# Minibinder interactions with an N-acetyltransferase

An arginine on a strand of the target, an N-acetyltransferase, met both the backbone and an acidic side chain of a loop in the 91-residue starting minibinder. All structures and binding outcomes here came from computation, and none from experiment.

Target sequence: MMGDRDAVVVRQIVELPDQLDQLLLEAEAEGFEMISVLQDEWRSGANRFERPGEILALATIDGEVAGIGGTTQDFMDSGWLRMRRFYVRPAYRRLGVGRQIALFVLEHAKAFDRPIVLYTAGPEAEAFWPTIGFIPIERDNTTHIFRGKQ

Starting binder: MSALEKVLKELDELYEAMKEAVKKNPKLKPKKEFLFYIYDKDGRVINDKPITYEEAKKLLEKIKNIEGATVFPAKSDVKAYGKFSKLFRRR

Predicted starting complex, target first:
């Protein structure tokens, strides 16, 4: 039995990779628009994940792009941060890719000592986020929060 | 006029213009409903998915820093979005 041999590599990106087009095609085929929005905002300069607490990360397995995710300033309250733009390619699901991206970007964001929120739906996602310290919350456009200290 | 009143007026004007465009060209009619994105003053998309007119009104009323926000037809209705974006070009 092989152990964890296909290591997920996660790194911050400061330029969109050429492989983003593959993420775009696959996300659009599933009816998701987050990659298209990410690309549009990056190209216009509206969001290159450069505000305090923001980061965009890319996951690869054996040099192949597997997923993406990040944090942004929260649109409901600018004093907060939000986990946003998470997408894992179908072929790379159930390999811990989403978890590794989320842990990576959360480690960056929590250093800023601000509430970090997200909105998610579906039983798999709702089961996932609590495993890394998020708890449910009643707030508009928000399902979970990570408070860190205070 | 408050920042909220300005953006709600913009939404109403856009919605009416979209309905008028469909009257002139029924091929622009969306399959279900007209859908929208809200952009903050820096051009970032606020809503996670395209939302209806009523959903947009409710969301705009809840955003704390609404000044400079604007509205635009959503991309997910690709046929209608392409034609509407040419009519209502975002600045």
């Amino acid at each position: 039995m092989m152990g964890d041999r296909d290591a997920v590599v996660v790194r911050q990106i400061v330029e969109l990779p050429d492989q983003l087009d593959q993420l775009l095609l696959e996300a659009e085929a599933e009816g998701f628009e987050m990659i298209s929005v990410l690309q549009d905002e990056w190209r216009s300069g509206a969001n290159r994940f450069e505000r305090p607490g923001e980061i965009l990360a890319l996951a690869t397995i054996d040099g192949e792009v597997a997923g993406i995710g990040g944090t942004t300033q929260d649109f409901m309250d600018s004093g907060w941060l939000r986990m946003r733009r998470f997408y894992v390619r179908p072929a790379y699901r159930r390999l811990g890719v989403g978890r590794q991206i989320a842990l990576f970007v959360l480690e960056h964001a929590k250093a800023f000592d601000r509430p970090i929120v997200l909105y998610t739906a579906g039983p798999e996602a709702e089961a996932f986020w609590p495993t890394i310290g998020f708890i449910p919350i009643e707030r508009d456009n928000t399902t979970h929060i990570f408070r860190g200290k205070q | 006029m408050s920042a909220l009143e300005k953006v709600l007026k913009e939404l109403d004007e856009l919605y009416e213009a979209m309905k008028e465009a469909v009257k002139k060209n029924p091929k622009l009619k969306p399959k279900k409903e007209f859908l929208f994105y809200i952009y903050d003053k820096d051009g970032r998309v606020i809503n996670d998915k395209p939302i209806t007119y009523e959903e947009a009104k409710k969301l705009l009323e809840k955003i704390k820093n609404i000044e400079g926000a604007t509205v635009f037809p959503a991309k997910s209705d690709v046929k209608a979005y392409g034609k509407f974006s040419k009519l209502f070009r975002r600045r």

That arginine was the target's Arg84, which formed a salt bridge with binder Asp48. In the same binder loop, Asp42 and Arg44 engaged the target's loop residues Ala46, Asn47, Arg51 and Glu54, while Val45 and Ile46 rested against its Val37 and Phe75. Binder Tyr37, Lys75 and Ser76 met a target helix bearing Glu33, Ser36 and Asp40.

Each trial changed the parent sequence, meaning the best design up to that point. All changes refer to binder residues.

## 1. D48Y

Modeling suggested that, upon D48Y, the binder lost much of its affinity for the target. Asp48 had paired with the target's Arg84, and the tyrosine variant could not be placed reliably on the target. Tyrosine removed the negative charge and added a bulky ring, either of which may have upset the fit. The parent sequence was kept.

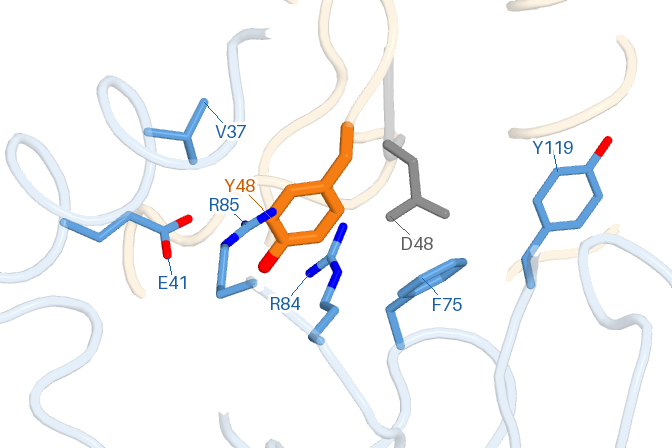
D48Y overlaid on the parent's pose near target Phe75, Arg84 and Tyr119, with the old side chain gray, the new one orange and target residues blue. Throughout, dashed lines are the polar contacts of just the one model drawn; a bond that most other predictions lack is treated as absent in the text.

## 2. L59Y

With L59Y, the binder was predicted to bind the target more readily. Leu59, in the binder's second helix, had only grazed the target's Met76 and Asn141, whereas tyrosine settled against Asn141. Binder Asp48 also gained contact with target Phe75 and Tyr119, although binder Lys62 no longer lay against target Asp140. The longer side chain may have closed a gap at this edge of the interface. L59Y entered the parent sequence.

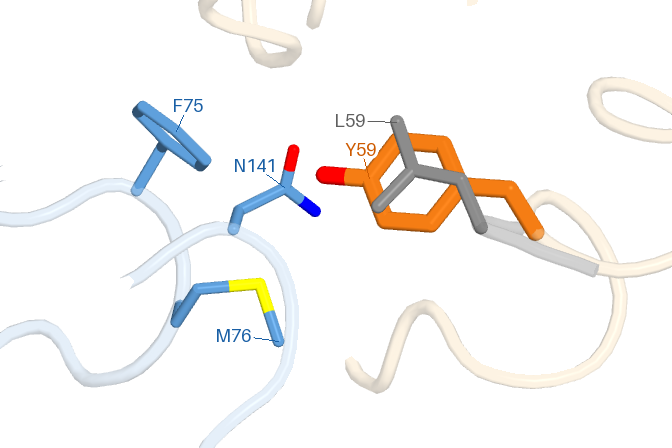
L59Y beside target Phe75, Met76 and Asn141.

## 3. R44Q

Against the parent sequence, the R44Q variant lost heavily on predicted affinity. Binder Arg44 had lain along the target's Ala46, Asn47 and Arg51, hydrogen-bonding to the Ala46 backbone and to Asn47 and forming a salt bridge with Glu54. The variant had no dependable bound structure. Shorter, neutral glutamine probably could not sustain this network, even though it removed a like charge near Arg51. The change was dropped.

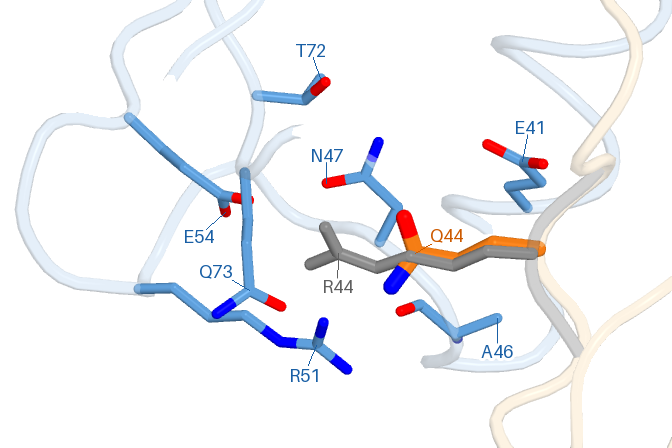
R44Q overlaid on the parent's pose, with target Ala46, Asn47, Arg51 and Glu54.

## 4. I46V/D48N/K64R

Carrying I46V/D48N/K64R, the binder formed a modelled interaction far weaker than the parent's. Binder Ile46 had rested on target Phe75, Asp48 by now bridged to both Arg82 and Arg84 of the target, and loop residue Lys64 had no consistent contact. The variant's placement was uncertain. Asparagine has aspartate's shape without its charge, making the salt bridges a likely casualty, but the other changes could have contributed. None was retained.

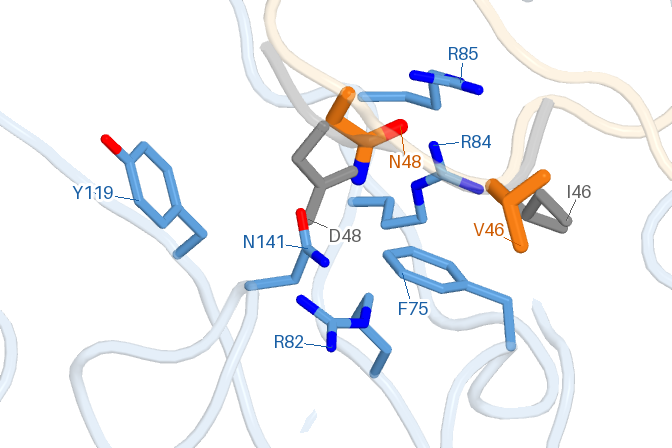
D48N and I46V overlaid on the parent's pose, with target Phe75, Arg82 and Arg84.

## 5. D42S/D48S/K75N

When the binder carried D42S/D48S/K75N, its predicted affinity fell sharply. Binder Asp42 had paired with target Arg51, and Asp48 with Arg82 and Arg84. Lys75, in the binder's third helix, had formed a salt bridge with target Glu28 and hydrogen bonds with Glu33 and Ser36. No convincing complex emerged. Neutralizing these residues plausibly weakened separate patches at once, though their shares could not be separated. The parent sequence stood.

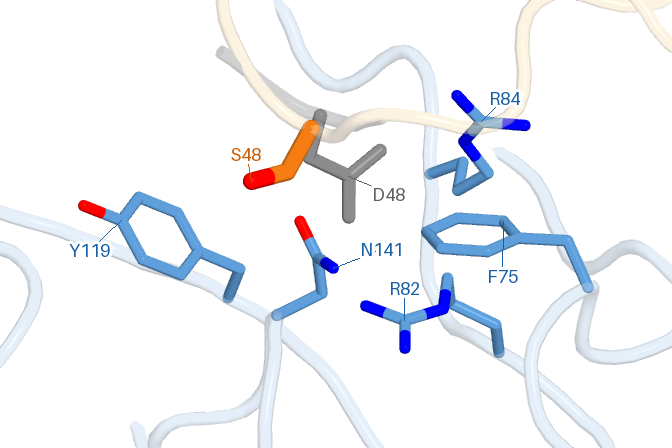
D48S overlaid on the parent's pose, with target Phe75, Arg82, Arg84 and Tyr119.

## 6. D48Y

With D48Y introduced again, now alongside Tyr59, the target was expected to be held much more weakly. Binder Asp48 had touched the target's Phe75 and Tyr119 while pairing with its Arg82 and Arg84. Tyrosine again left the binding position unresolved, suggesting that nearby aromatic rings could not compensate for the loss of a small, charged partner for the arginines. Asp48 stayed.

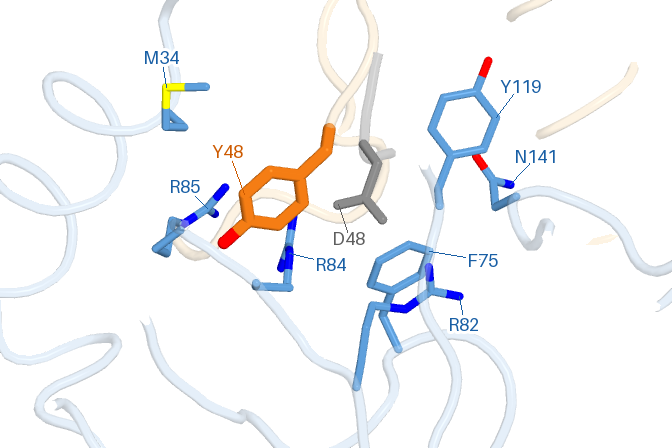
D48Y overlaid on the parent's pose, among target Phe75, Arg82, Arg84 and Tyr119.

## 7. Y37L/D48M

Modeling suggested that Y37L/D48M cost the binder a large part of its affinity. Tyr37, on the binder's first strand, had touched and hydrogen-bonded to target Glu33, and Asp48 had paired with the target's Arg82 and Arg84. Leucine and methionine could not supply those polar interactions, and the variant found no reliable placement. This matched the other Asp48 replacements but left the separate effect of Y37L unknown. Both changes were discarded.

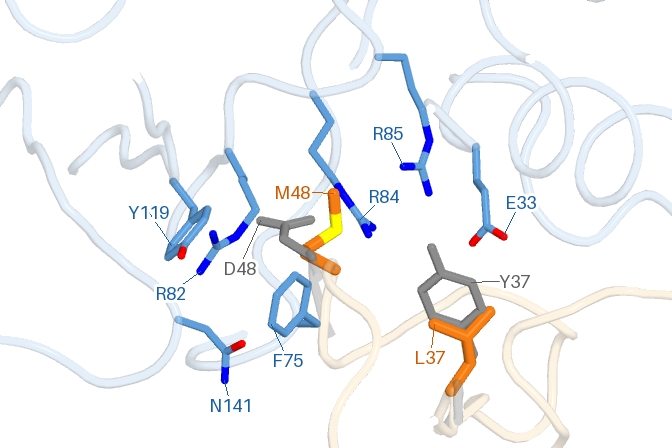
D48M and Y37L overlaid on the parent's pose, with target Glu33, Arg82 and Arg84.

## 8. K49L

With K49L, the binder was predicted to bind far less readily. Lys49, in the binder's main contact loop, had leaned against target Tyr119, and the leucine variant gave no trustworthy complex. That contact hardly explained so large a loss, since leucine can also lie against an aromatic ring. Lysine's length or charge may have helped maintain the loop's shape. Lys49 was kept.

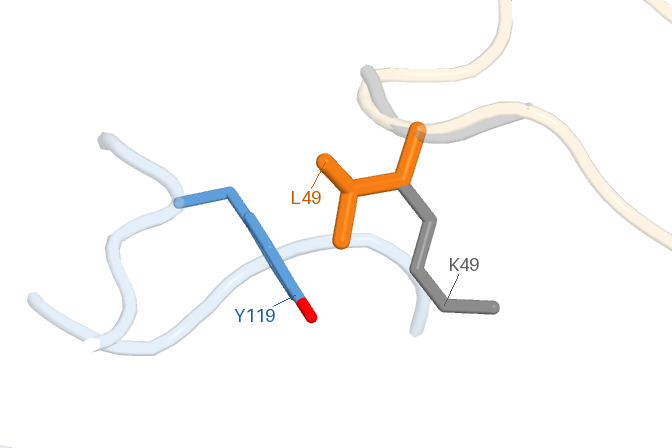
K49L overlaid on the parent's pose beside target Tyr119.

## 9. R44K/Y59F

Against the parent sequence, R44K/Y59F lost by a wide margin on computed affinity. Binder Arg44 had engaged target Ala46, Asn47 and Glu54, while Tyr59 had touched target Asn141. The variant's bound arrangement was uncertain. Lysine kept the positive charge but lacked arginine's flat, branched hydrogen-bonding group, which this site may require. Because position 59 also lost its hydroxyl, the cause was not isolated. Neither change was kept.

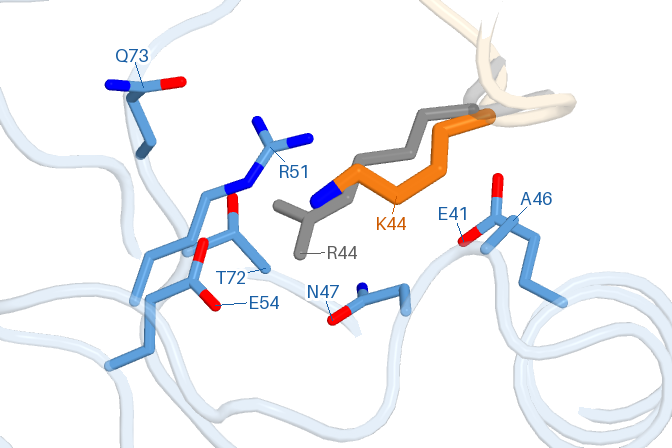
R44K overlaid on the parent's pose, with target Ala46, Asn47, Arg51 and Glu54.

## 10. R44K/Y59P

Carrying R44K/Y59P, the binder made a much weaker predicted interaction than the parent did. The same Arg44 network and Tyr59 contact were affected, and again no credible complex resulted. Proline could have distorted the binder's second helix. Still, every variant lacking Arg44 had fared poorly, pointing to the arginine as a likely common factor. The parent sequence was unchanged.

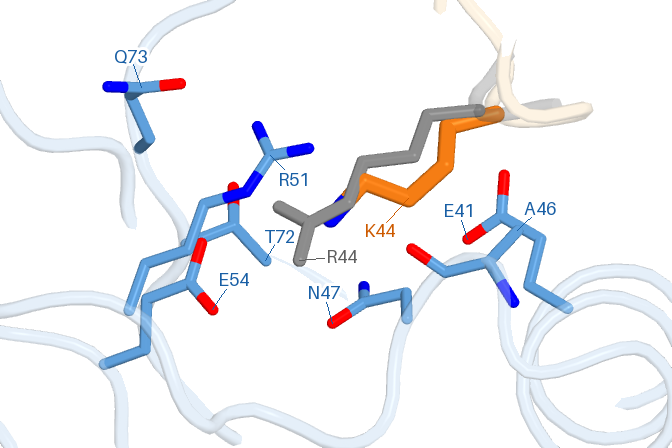
R44K overlaid on the parent's pose, near target Asn47, Arg51 and Glu54.

## 11. Y59I/A74S

When the binder carried Y59I/A74S, its predicted affinity rose. Ile59 preserved the contact with target Asn141, so that contact did not need an aromatic ring. Loop residue Ser74, like the alanine before it, only brushed target Glu33. Neighboring binder Lys75 gained contact with the target's Ser36 and Val37, while Asp48 lost contact with its Phe75 and Tyr119. A closer fit against the target helix may have helped, but neither change could be credited alone. Both entered the parent sequence.

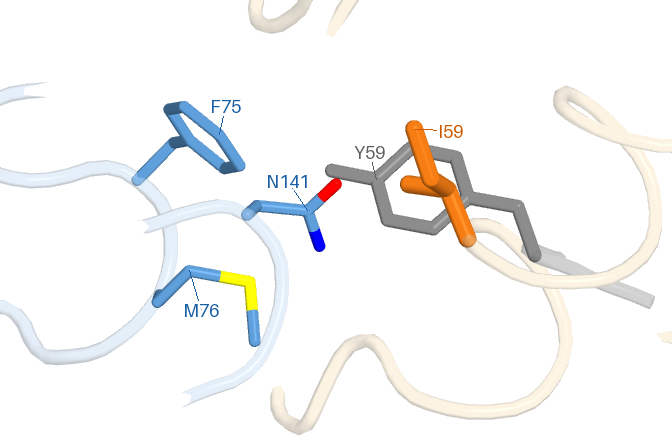
Y59I beside target Phe75, Met76 and Asn141.

## 12. D42P/I46L

With D42P/I46L in place, the target was expected to be held far more weakly. Binder Asp42 had formed a salt bridge with target Arg51, and Ile46 had lain against target Phe75. The variant could not be positioned with confidence. Proline removed a charge and constrained the backbone, while leucine shifted the side chain's branch point, so either could have disturbed the loop. Neither was carried forward.

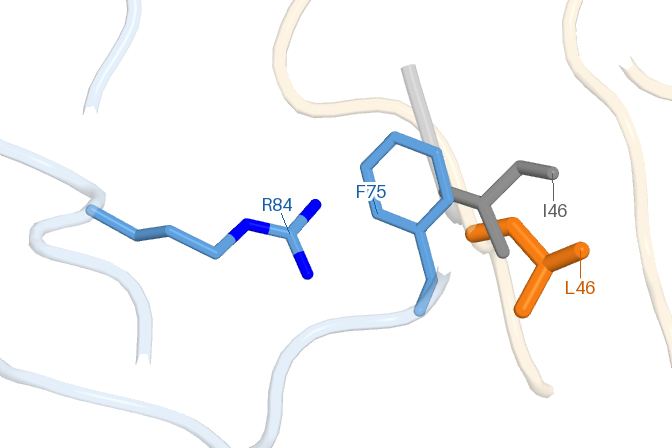
I46L with target Phe75 and Arg84.

## 13. N47Q

Modeling suggested that, upon N47Q, the binder retained about the same affinity. Binder Asn47 had hydrogen-bonded to target Arg84 through its backbone, and glutamine did likewise. Lengthening the side chain probably mattered little because the main chain made the contact. The parent sequence kept Asn47.

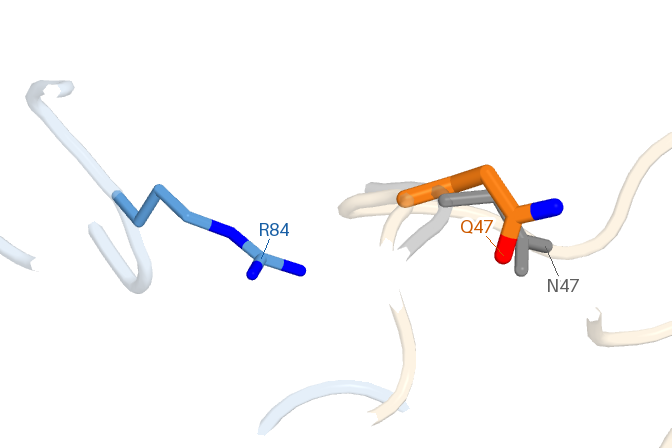
N47Q beside target Arg84.

## 14. N47Q/I59L/I63Y

With N47Q/I59L/I63Y, the binder was predicted to bind more readily. Gln47 kept the backbone bond to target Arg84. Position 59, now leucine again, traded contact with target Asn141 for Met76. Loop residue Ile63 had lacked a stable contact, and Tyr63 just reached target Phase-adjacent Phe75. Binder Asp48 regained contact with Phe75, while Lys75 lost contact with target Val37.

Since N47Q alone had made little difference, the gain more likely involved position 59, position 63 or the combination, perhaps through a better fit around the target's Phe75 and Met76. All three changes entered the parent sequence.

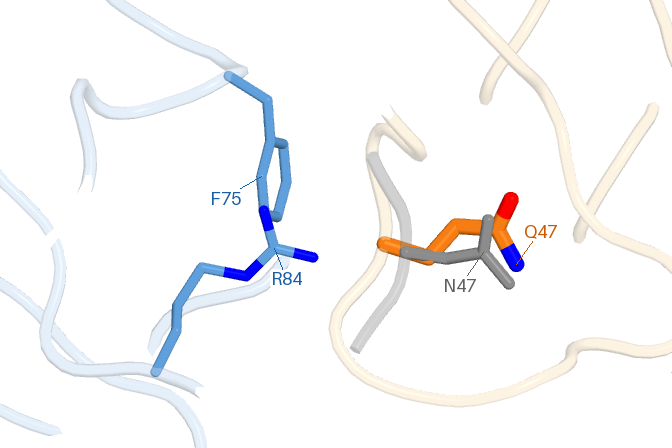
N47Q with target Phe75 and Arg84.

## 15. S74N

Against the parent sequence, the S74N variant lost on predicted affinity. Binder Ser74 had made only glancing contact with target Glu33. Asparagine formed a hydrogen bond to it, but binder Lys75 no longer rested against that glutamate. The larger side chain may have displaced its neighbor, costing more than the new bond returned. Ser74 was kept.

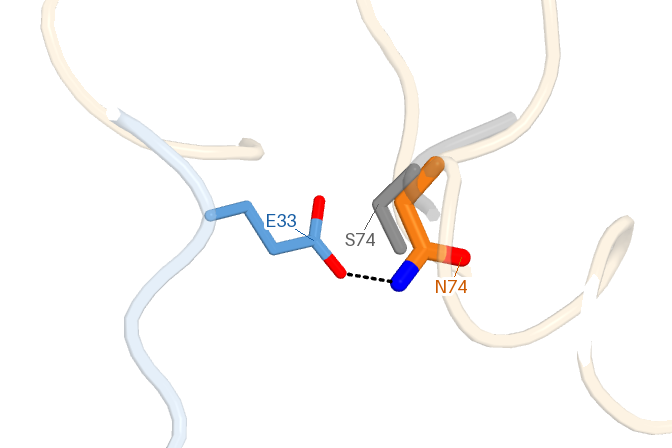
S74N beside target Glu33.

## 16. I46P/L59V

Carrying I46P/L59V, the binder formed a far weaker modelled interaction than the parent. Pro46 still touched target Phe75 and added a backbone hydrogen bond to Arg84, whereas the shorter Val59 lost contact with target Met76. That lost contact or strain from proline may have contributed, but the contacts did not fully explain the size of the drop. Both changes were rejected.

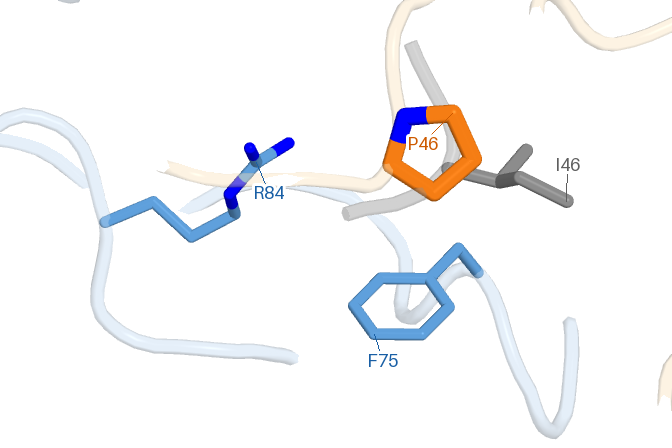
I46P with target Phe75 and Arg84.

## Final design and the target's preferences

The best design came from trial 14. It differed from the start by N47Q/I63Y/A74S, with position 59 back at leucine. It was predicted to bind far better than the starting binder, and its interface was modelled with confidence.

Final binder: MSALEKVLKELDELYEAMKEAVKKNPKLKPKKEFLFYIYDKDGRVIQDKPITYEEAKKLLEKYKNIEGATVFPSKSDVKAYGKFSKLFRRR

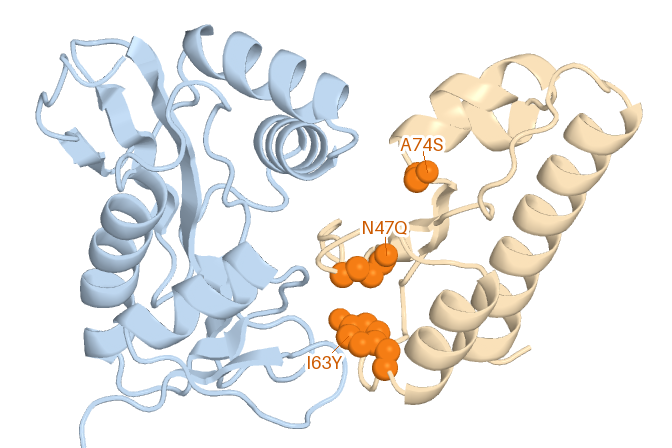
The final complex, with the target pale blue, the binder pale orange and side chains that differ from the start shown as orange spheres.

The predictions favored a charged binder loop with closely specified side chains. They called for aspartate at position 48, facing target Arg82 and Arg84, and arginine at 44, meeting target Ala46, Asn47 and Glu54. Lys49 was also preferred, for less clear reasons. Asp42 opposite target Arg51 and Ile46 against target Phe75 appeared worth keeping, although they were replaced only in combinations. Binder Val45 and Gln47 held target Arg84 through the backbone, and position 47 accepted either asparagine or glutamine.

At the target helix, the favored design offered Tyr37, Lys75 and Ser76 as polar partners for Glu33, Ser36 and Asp40, with a small residue at 74. Binder Lys62 paired with target Asp140. Position 59 was more permissive: tyrosine, isoleucine and leucine each appeared in an improved design, reaching target Asn141 or Met76.

The predictions argued against neutralizing Asp48, replacing Arg44 even with lysine, or putting asparagine at 74. Every variant that introduced proline also fared poorly, though each carried another change. An added hydrogen bond did not by itself ensure better predicted binding.